Interviewer: The target is glycine cleavage system H protein from Spirochaetota: MGSLHFSRDHAWVRIEGSRAVVGISEFARSELGEVSYVELPPAGRRVARGEVVCSIDSLKSASDIYAPLSGTVAEANSRLAGEAGCALVNDDPQGEGWLFALDLEDPSELGELLDPEGYRRYLEEG

The starting antibody Fv, numbered sequentially along each chain, is: VH: QVQLVQSGAEVKKPGASVKVSCKAFGYTFTDGYIHWVRQAPGQGLEWVGWINPERGKARYAQKFQGRVTMTRDTSISTAYMELSRLRSDDTAVYYCARRESMMQPYFDSWGQGTMVTVSS VL: DIQMTQSPSSVSASVGDRVTIACQASQYVSASLNWYQQRPGKAPQLLIYKASRLQSGVPSRFSGSGSGTDFTLTINSLQPEDFATYYCQQSSYRPTTFGGGTKLEIK

Modelled complex:
């Protein structure tokens, strides 16, 4: 299992074979506060990097989630639709709280993402 | 509902300091970020720096390092920018602006601006 | 620092016209490109964020497009209240930087 990569829009990416698993960073979860609802993308939807893929509602605000990479939605996390769904995002945003997976269109886009140390610096510098 | 209200215009001599205030209304002050942006007469917008009101931590554009200090008083929901060793080219309108969260890299609310005039 | 070049620096147009304003970044800035409107004597106001998303309350005659280095703000069916200066801002890289502005004058 490789380390996470991060977009400047606070999405994380984990590469699993030919797929990218995507969620929100712990920092993003903290900024949003407690998540109360997640609107997930349907399988088969093609998204471009930077396009809105889904949205998250919290007690503090609502926020769009932007695609960190271009691709086609392979699946969304079906556990998020159940009663315990938002708890997964709130308690484990960088693990079981994943949002969707992409079949990548352009693997070269990975070079634009930040590694964990780069993301930490990005957060500190603003 | 979000409103940022800044202190009034200032006239200063070169070498002096100025401290501009920005009072926040309509949201929880510690839940957003306050940025400072200036605009010289007839010119564009220039970022000066920002402060995290919750932690009190500030970051400044390199051009202003050593001359600017950003602080806040959470008890009165007010941010401050102090610029020292003023020069004539510091003459500008100084705006405070809110960034609601790091998830939103744009300024969704602006103060009315504070004119700072530096003349000998 | 990332240079943001706006063109034209000014434009005169009539009510009802379509106006297009360009903004070019000196390097790739992803979709983190914002547009602000500043009316004379007023503070800037957020118009468009993330290249193409309209801020709440902004009329649909405004639209944004572009990605990477080349971005466009379009105003369809220009109205008298659109007399203002428009600024782009990149927010991908520190420090955040603004374009030089485009002054829109209504004939």
């Amino acid at each position: 299992m490789g380390s996470l990569h991060f977009s400047r829009d606070h999405a994380w990416v984990r590469i699993e074979g030919s797929r990218a698993v995507v969620g929100i960073s712990e920092f993003a979860r903290s900024e949003l506060g407690e998540v109360s609802y997640v609107e997930l993308p349907p399988a088969g939807r093609r998204v471009a990097r930077g396009e809105v893929v889904c949205s998250i509602d919290s007690l503090k605000s609502a926020s769009d989630i932007y695609a960190p990479l271009s691709g086609t939605v392979a699946e969304a996390n079906s556990r998020l639709a159940g009663e315990a769904g938002c708890a997964l995002v709130n308690d484990d945003p960088q693990g079981e709280g994943w949002l969707f997976a992409l079949d990548l269109e352009d693997p070269s886009e990975l070079g634009e993402l930040l590694d964990p140390e780069g993301y930490r610096r990005y957060l500190e510098e603003g | 509902q979000v409103q940022l209200v800044q202190s009034g215009a200032e006239v200063k001599k070169p070498g002096a300091s100025v401290k501009v205030s920005c009072k926040a209304f309509g949201y929880t002050f510690t839940d957003g970020y306050i940025h400072w942006v200036r605009q010289a007469p007839g010119q564009g917008l220039e970022w000066v720096g920002w402060i995290n009101p919750e932690r009190g931590k500030a970051r400044y554009a390199q051009k202003f390092q050593g001359r600017v200090t950003m602080t806040r008083d959470t008890s009165i929901s007010t941010a401050y920018m102090e610029l020292s060793r003023l020069r004539s080219d510091d003459t500008a309108v100084y705006y405070c602006a809110r960034r609601e969260s790091m998830m939103q890299p744009y300024f969704d609310s602006w103060g009315q601006g504070t004119m700072v005039t530096v003349s000998s | 620092d990332i240079q943001m070049t706006q063109s034209p620096s000014s434009v005169s147009a009539s009510v009802g016209d379509r106006v297009t304003i360009a903004c070019q970044a000196s390097q790739y800035v992803s979709a983190s490109l914002n547009w602000y409107q500043q009316r004379p004597g007023k503070a800037p106001q957020l118009l468009i964020y993330k290249a193409s998303r309209l801020q709440s309350g902004v009329p649909s005659r405004f639209s944004g497009s572009g990605s990477g280095t080349d971005f466009t703000l379009t105003i369809n069916s220009l109205q008298p209240e659109d007399f203002a200066t428009y600024y782009c801002q990149q927010s991908s890289y520190r420090p955040t930087t603004f374009g030089g502005g485009t002054k829109l004058e209504i004939k």

Designer: All structures and binding effects here are computed predictions, not measurements.

Interviewer: With H: and L: marking the antibody's heavy and light chains, and target residues unprefixed, the first round is L:S32D. This CDR-L1 serine grazes D9. Should I prioritize the substitution?

Designer: No, predicted binding falls. The variant has no reliable pose, but the added negative charge may repel D9.

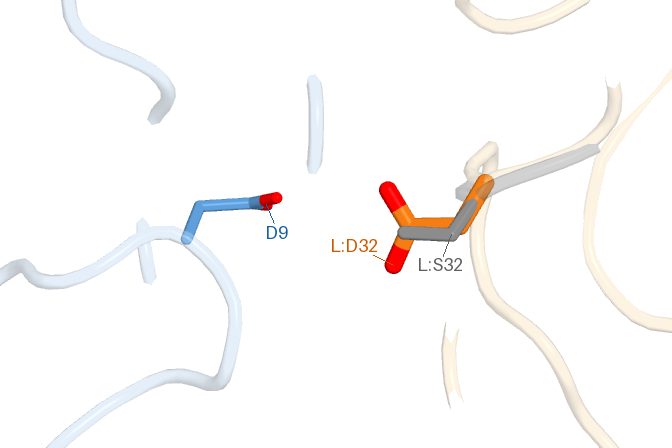
L:S32D beside target D9, with the old side chain gray, the new one orange and target residues blue. Dashes in these pictures mark polar contacts in a single prediction; the text goes by what most predictions agree on, which may be fewer bonds.

Interviewer: L:Y28, in CDR-L1, rests against R49 and hydrogen-bonds to it. Would you expect L:Y28W to loosen the hold?

Designer: No, the modelled hold is about the same, so tyrosine stays. Tryptophan lies against R49 without the hydrogen bond, suggesting that the ring is what counts.

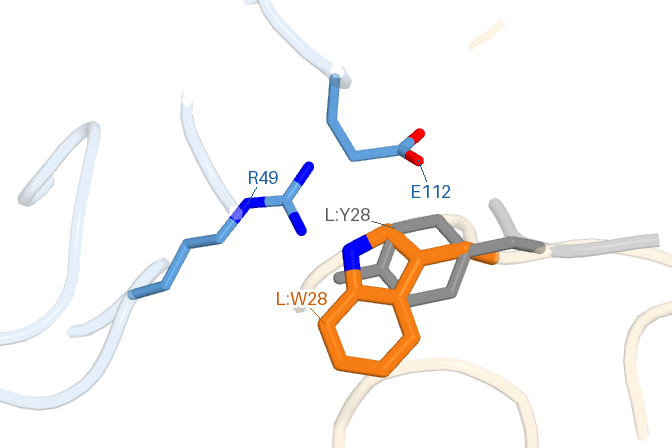
L:Y28W with target R49 and E112.

Interviewer: In CDR-H3, H:M102 touches F27, E31 and G126, and its backbone hydrogen-bonds to target H10 and E31. Does H:M102Y bind more poorly, as my colleague thinks?

Designer: Yes, the prediction agrees. No dependable pose emerges, though a rigid ring may not fit where flexible methionine does.

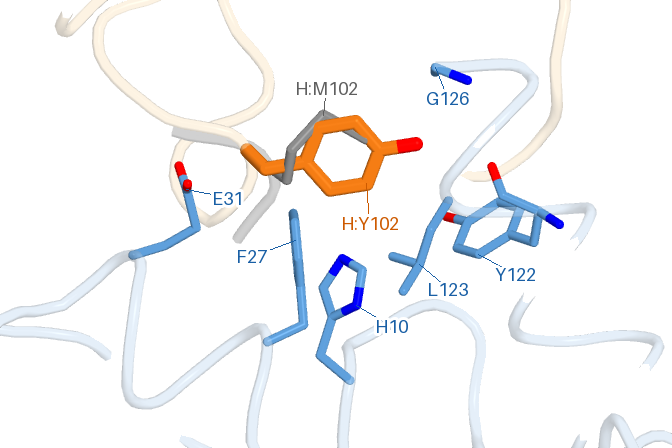
H:M102Y with target H10, F27, E31 and G126.

Interviewer: H:Y33, in CDR-H1, leans on E31 and hydrogen-bonds to it. Is H:Y33F likely to gain or lose affinity?

Designer: It is predicted to lose affinity. Its placement is uncertain, but phenylalanine lacks the hydroxyl, so the bond to E31 probably helps this lead.

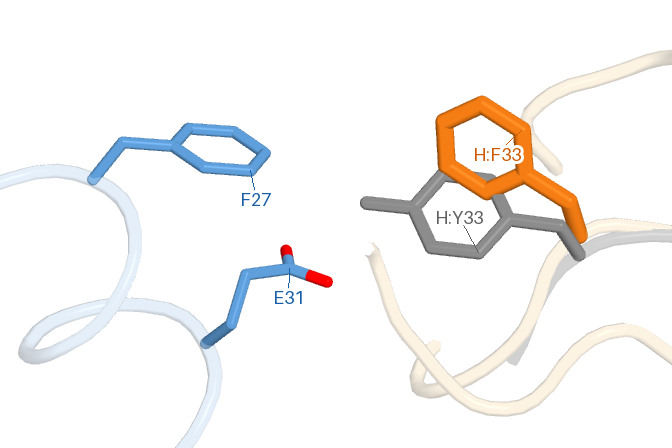
H:Y33F overlaid on the lead's pose, with target F27 and E31.

Interviewer: L:R53, in CDR-L2, contacts V52 and forms a salt bridge with D64. Would L:R53T hurt?

Designer: No real effect is expected, and arginine stays. Threonine only brushes V52 and gives up the bridge, which apparently contributes little.

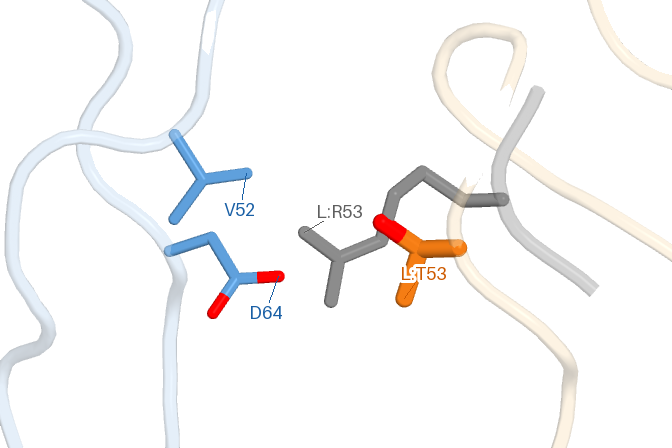
L:R53T with target V52 and D64.

Interviewer: H:M103, in CDR-H3, nestles against target H10 and A28. What does H:M103F do to binding?

Designer: Computed binding becomes weaker. Without a trustworthy pose, I can only suggest that the ring is too wide for this spot.

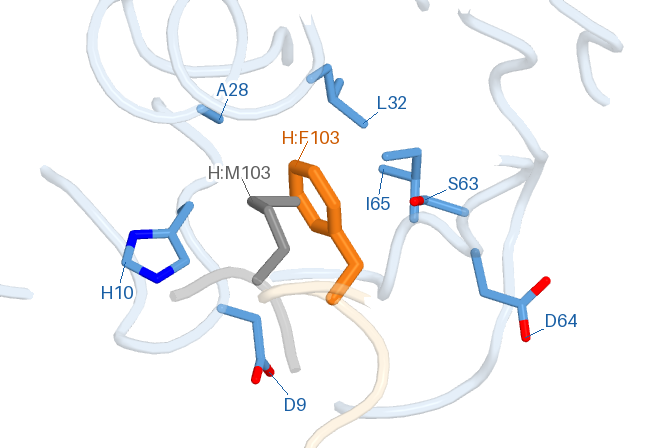
H:M103F with target H10, A28, L32 and their neighbours.

Interviewer: L:Y93, in CDR-L3, lies against R8. Should I prioritize L:Y93Q?

Designer: No, predicted binding drops. The new contacts are uncertain, but this position may prefer a ring to a flexible amide.

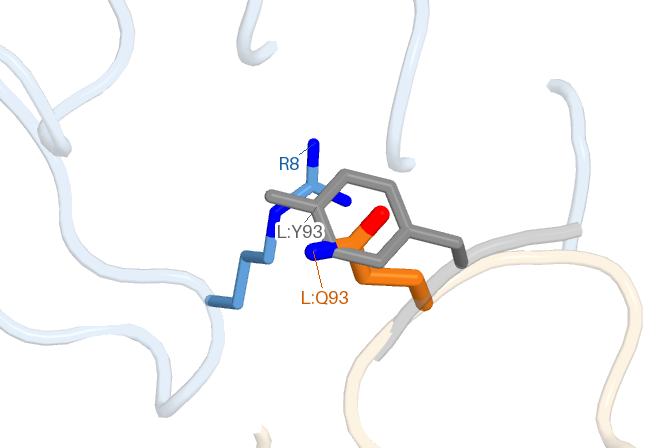
L:Y93Q with target R8.

Interviewer: Next door, L:S92 hydrogen-bonds to R8 through its backbone. Would L:S92F loosen the hold?

Designer: No, it tightens the modelled hold and becomes the current lead. Phenylalanine settles against R8, and its backbone bonds to Y122. L:R94 also gains hydrogen bonds to Y122 and the G126 backbone. The ring probably seats the loop against the target's C-terminal end.

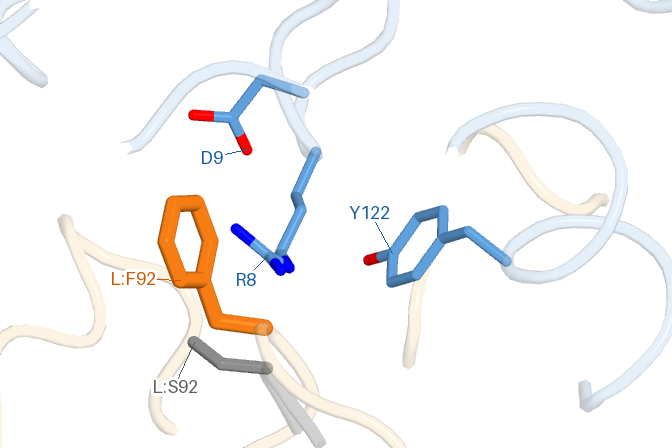
L:S92F with target R8, D9 and Y122.

Interviewer: L:Y93H replaces the tyrosine lying against R8. My colleague expects poorer binding than the current lead's. Is that so?

Designer: No, it is predicted to bind far more strongly, and it is carried forward. Histidine only skims R8, so the contacts don't explain the gain. Given glutamine's result, a compact ring may suit the loop.

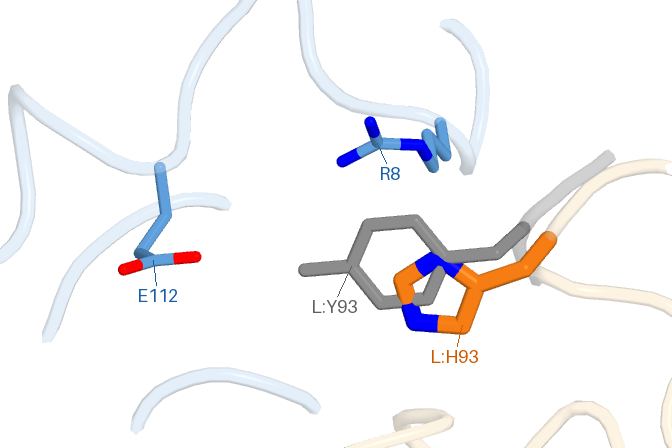
L:Y93H with target R8 and E112.

Interviewer: H:A58, in CDR-H2, makes no lasting target contact. Is H:A58T likely to gain or lose affinity?

Designer: It gains predicted affinity and joins the current lead. Threonine makes no lasting contact either, so the effect is presumably indirect. H:R99 now bonds to the G126 backbone, and H:M102 meets L123 and G126, while H:Y33 and H:M102 lose their bonds to E31.

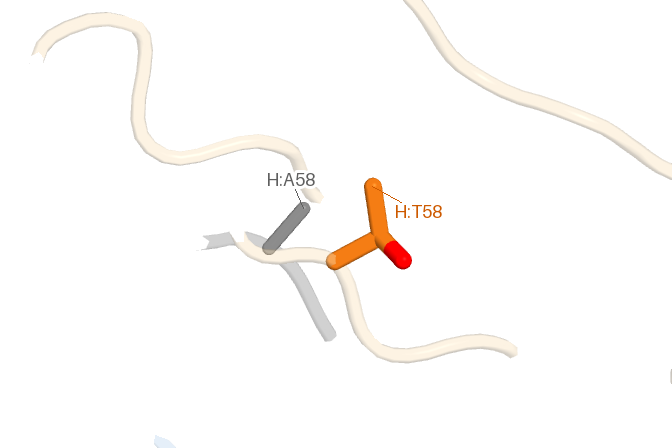
H:A58T, with no target residue close enough to draw.

Interviewer: L:Y28 now rests on R49 and hydrogen-bonds to the backbones of R49 and G50. Would L:Y28F hurt?

Designer: No, it is expected to help, and it is kept. Phenylalanine still rests on R49. As with tryptophan, the hydrogen bonding seems dispensable, and a plain ring may avoid the cost of stripping water from a polar group.

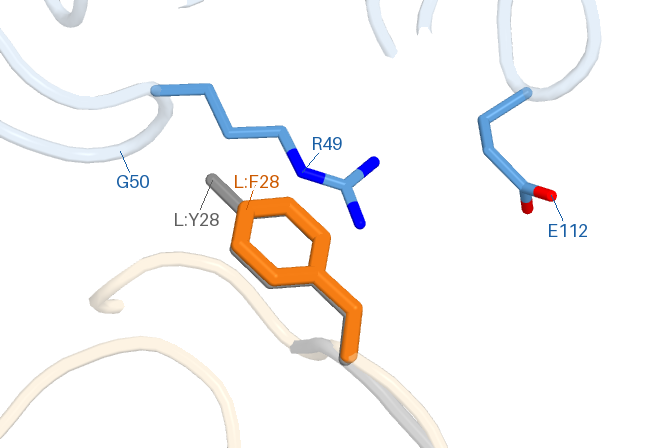
L:Y28F with target R49, G50 and E112.

Interviewer: L:F92 presses against R8 and D9, with its backbone bonded to Y122. What consequence does L:F92A have?

Designer: Computed binding becomes far weaker. Alanine scarcely reaches R8 or Y122, and the bonds from H:W50 to G126 and L:R94 to Y122 disappear. As the comparison with serine suggests, a small side chain probably cannot brace this loop.

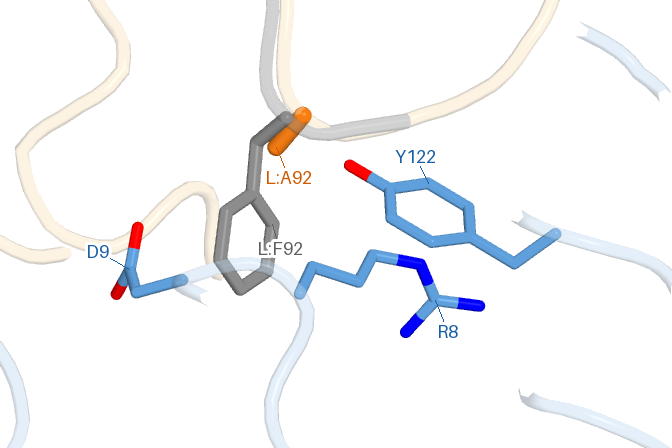
L:F92A with target R8, D9 and Y122.

Interviewer: L:R94, in CDR-L3, lies along Y122, E125 and G126, hydrogen-bonding to Y122 and the G126 backbone. Should I prioritize L:R94N?

Designer: There is no particular reason to, since predicted binding is about level, and arginine stays. Asparagine touches the same residues without those bonds, so fit may matter more than charge.

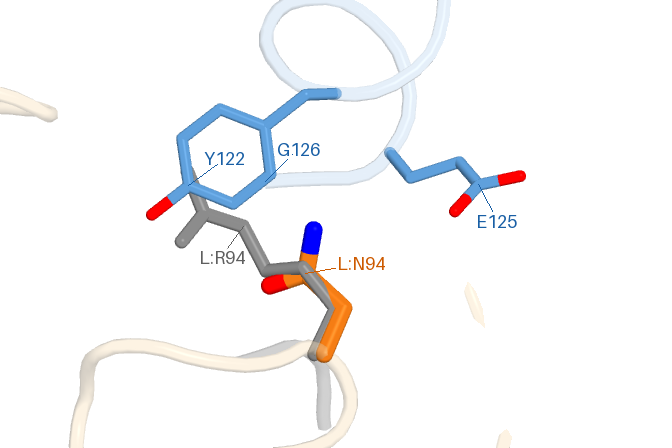
L:R94N with target Y122, E125 and G126.

Interviewer: H:R99, in CDR-H3, hydrogen-bonds to the G126 backbone. Would you expect H:R99Y to loosen the hold?

Designer: Yes, the modelled hold loosens. Tyrosine finds no stable contact, and H:W50 and H:K57 lose their bonds to the G126 and E124 backbones, respectively. Arginine's reach and positive charge probably suit this acidic end of the chain.

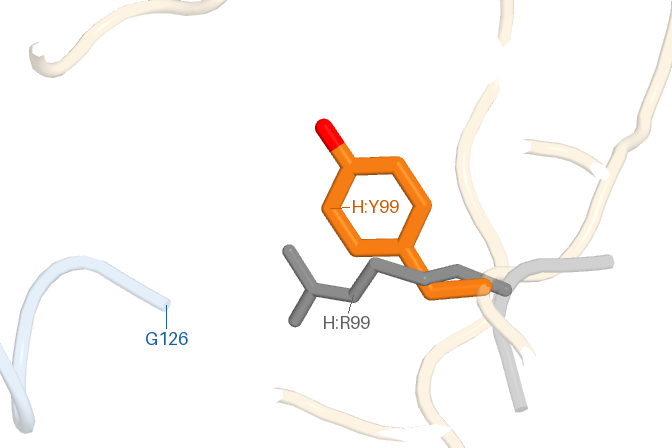
H:R99Y with target G126.

Interviewer: L:S91, in CDR-L3, just brushes Y122. Is my colleague right that L:S91I binds more poorly?

Designer: Yes, predicted binding is far poorer. Isoleucine also hardly meets Y122, but the antibody shifts, regaining the H:Y33 bond to E31 while losing contacts with L123, E124 and G126. The branched side chain may crowd the antibody's own loops.

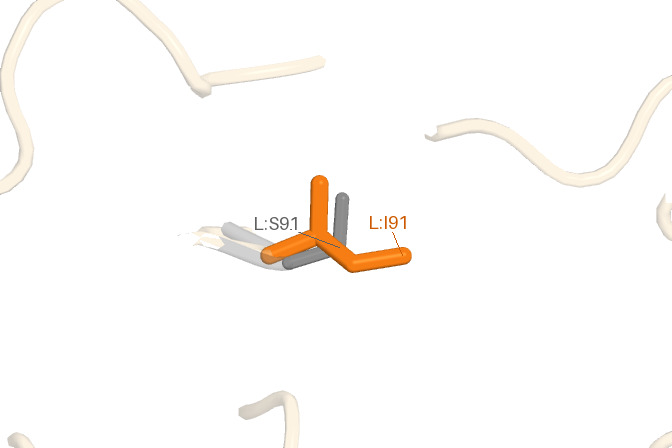
L:S91I, with no target residue close enough to draw.

Interviewer: H:M103 now sits against target H10, F27, A28 and E31. Would H:M103R gain or lose affinity?

Designer: It is expected to lose affinity. Arginine reaches L32 and bonds to S63, and its backbone bonds to E31, but it leaves F27, and H:W50 loses its bond to G126. Burying a charge may cost more than the new bonds repay.

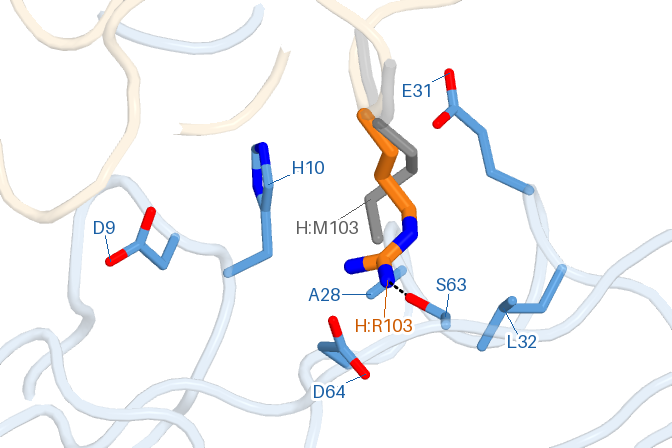
H:M103R with target H10, A28, E31, L32 and S63.

Interviewer: L:R94W replaces the arginine lying along Y122, E125 and G126. Would that hurt?

Designer: Yes, it's predicted to hurt. Tryptophan makes only glancing contact with E125 and G126, and the H:W50 bond to G126 goes. Its bulky ring probably cannot settle where arginine and asparagine both do.

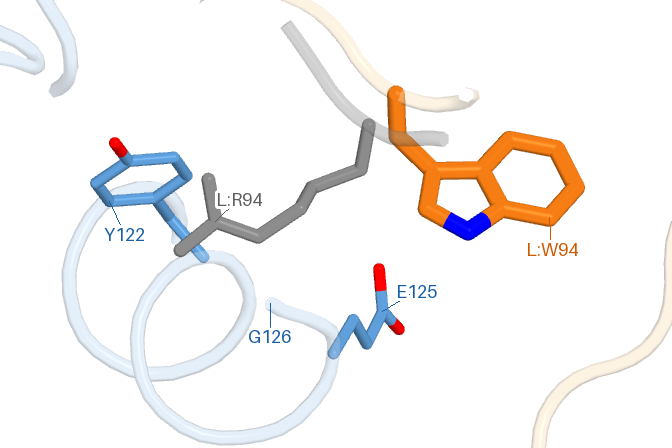
L:R94W with target Y122, E125 and G126.

Interviewer: Which design comes out best overall?

Designer: The one carrying L:S92F, L:Y93H, H:A58T and L:Y28F, predicted to bind far better than the start: VH: QVQLVQSGAEVKKPGASVKVSCKAFGYTFTDGYIHWVRQAPGQGLEWVGWINPERGKTRYAQKFQGRVTMTRDTSISTAYMELSRLRSDDTAVYYCARRESMMQPYFDSWGQGTMVTVSS VL: DIQMTQSPSSVSASVGDRVTIACQASQFVSASLNWYQQRPGKAPQLLIYKASRLQSGVPSRFSGSGSGTDFTLTINSLQPEDFATYYCQQSFHRPTTFGGGTKLEIK

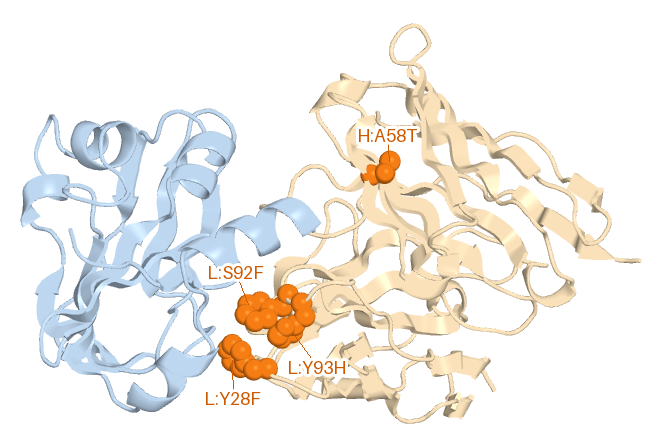
The final complex, with the target pale blue, the binder pale orange and side chains that differ from the start as orange spheres.

Interviewer: What does this target want from a binder?

Designer: The predictions favor a grip on its C-terminal stretch, Y122 to G126, through H:W50, H:K57, arginine at H:99, and arginine or asparagine at L:94. They favor phenylalanine at L:92 and L:28, against R8 and R49 respectively, and flexible, nonpolar methionines at H:102 and H:103 around F27. Histidine at L:93 and threonine at H:58 help, probably indirectly.

They disfavor an acid beside D9, a small residue at L:92, isoleucine at L:91, glutamine at L:93, arginine at H:103, and the aromatic replacements at H:99, H:102, H:103 and L:94. Snug fit appears a better guide than extra hydrogen bonds.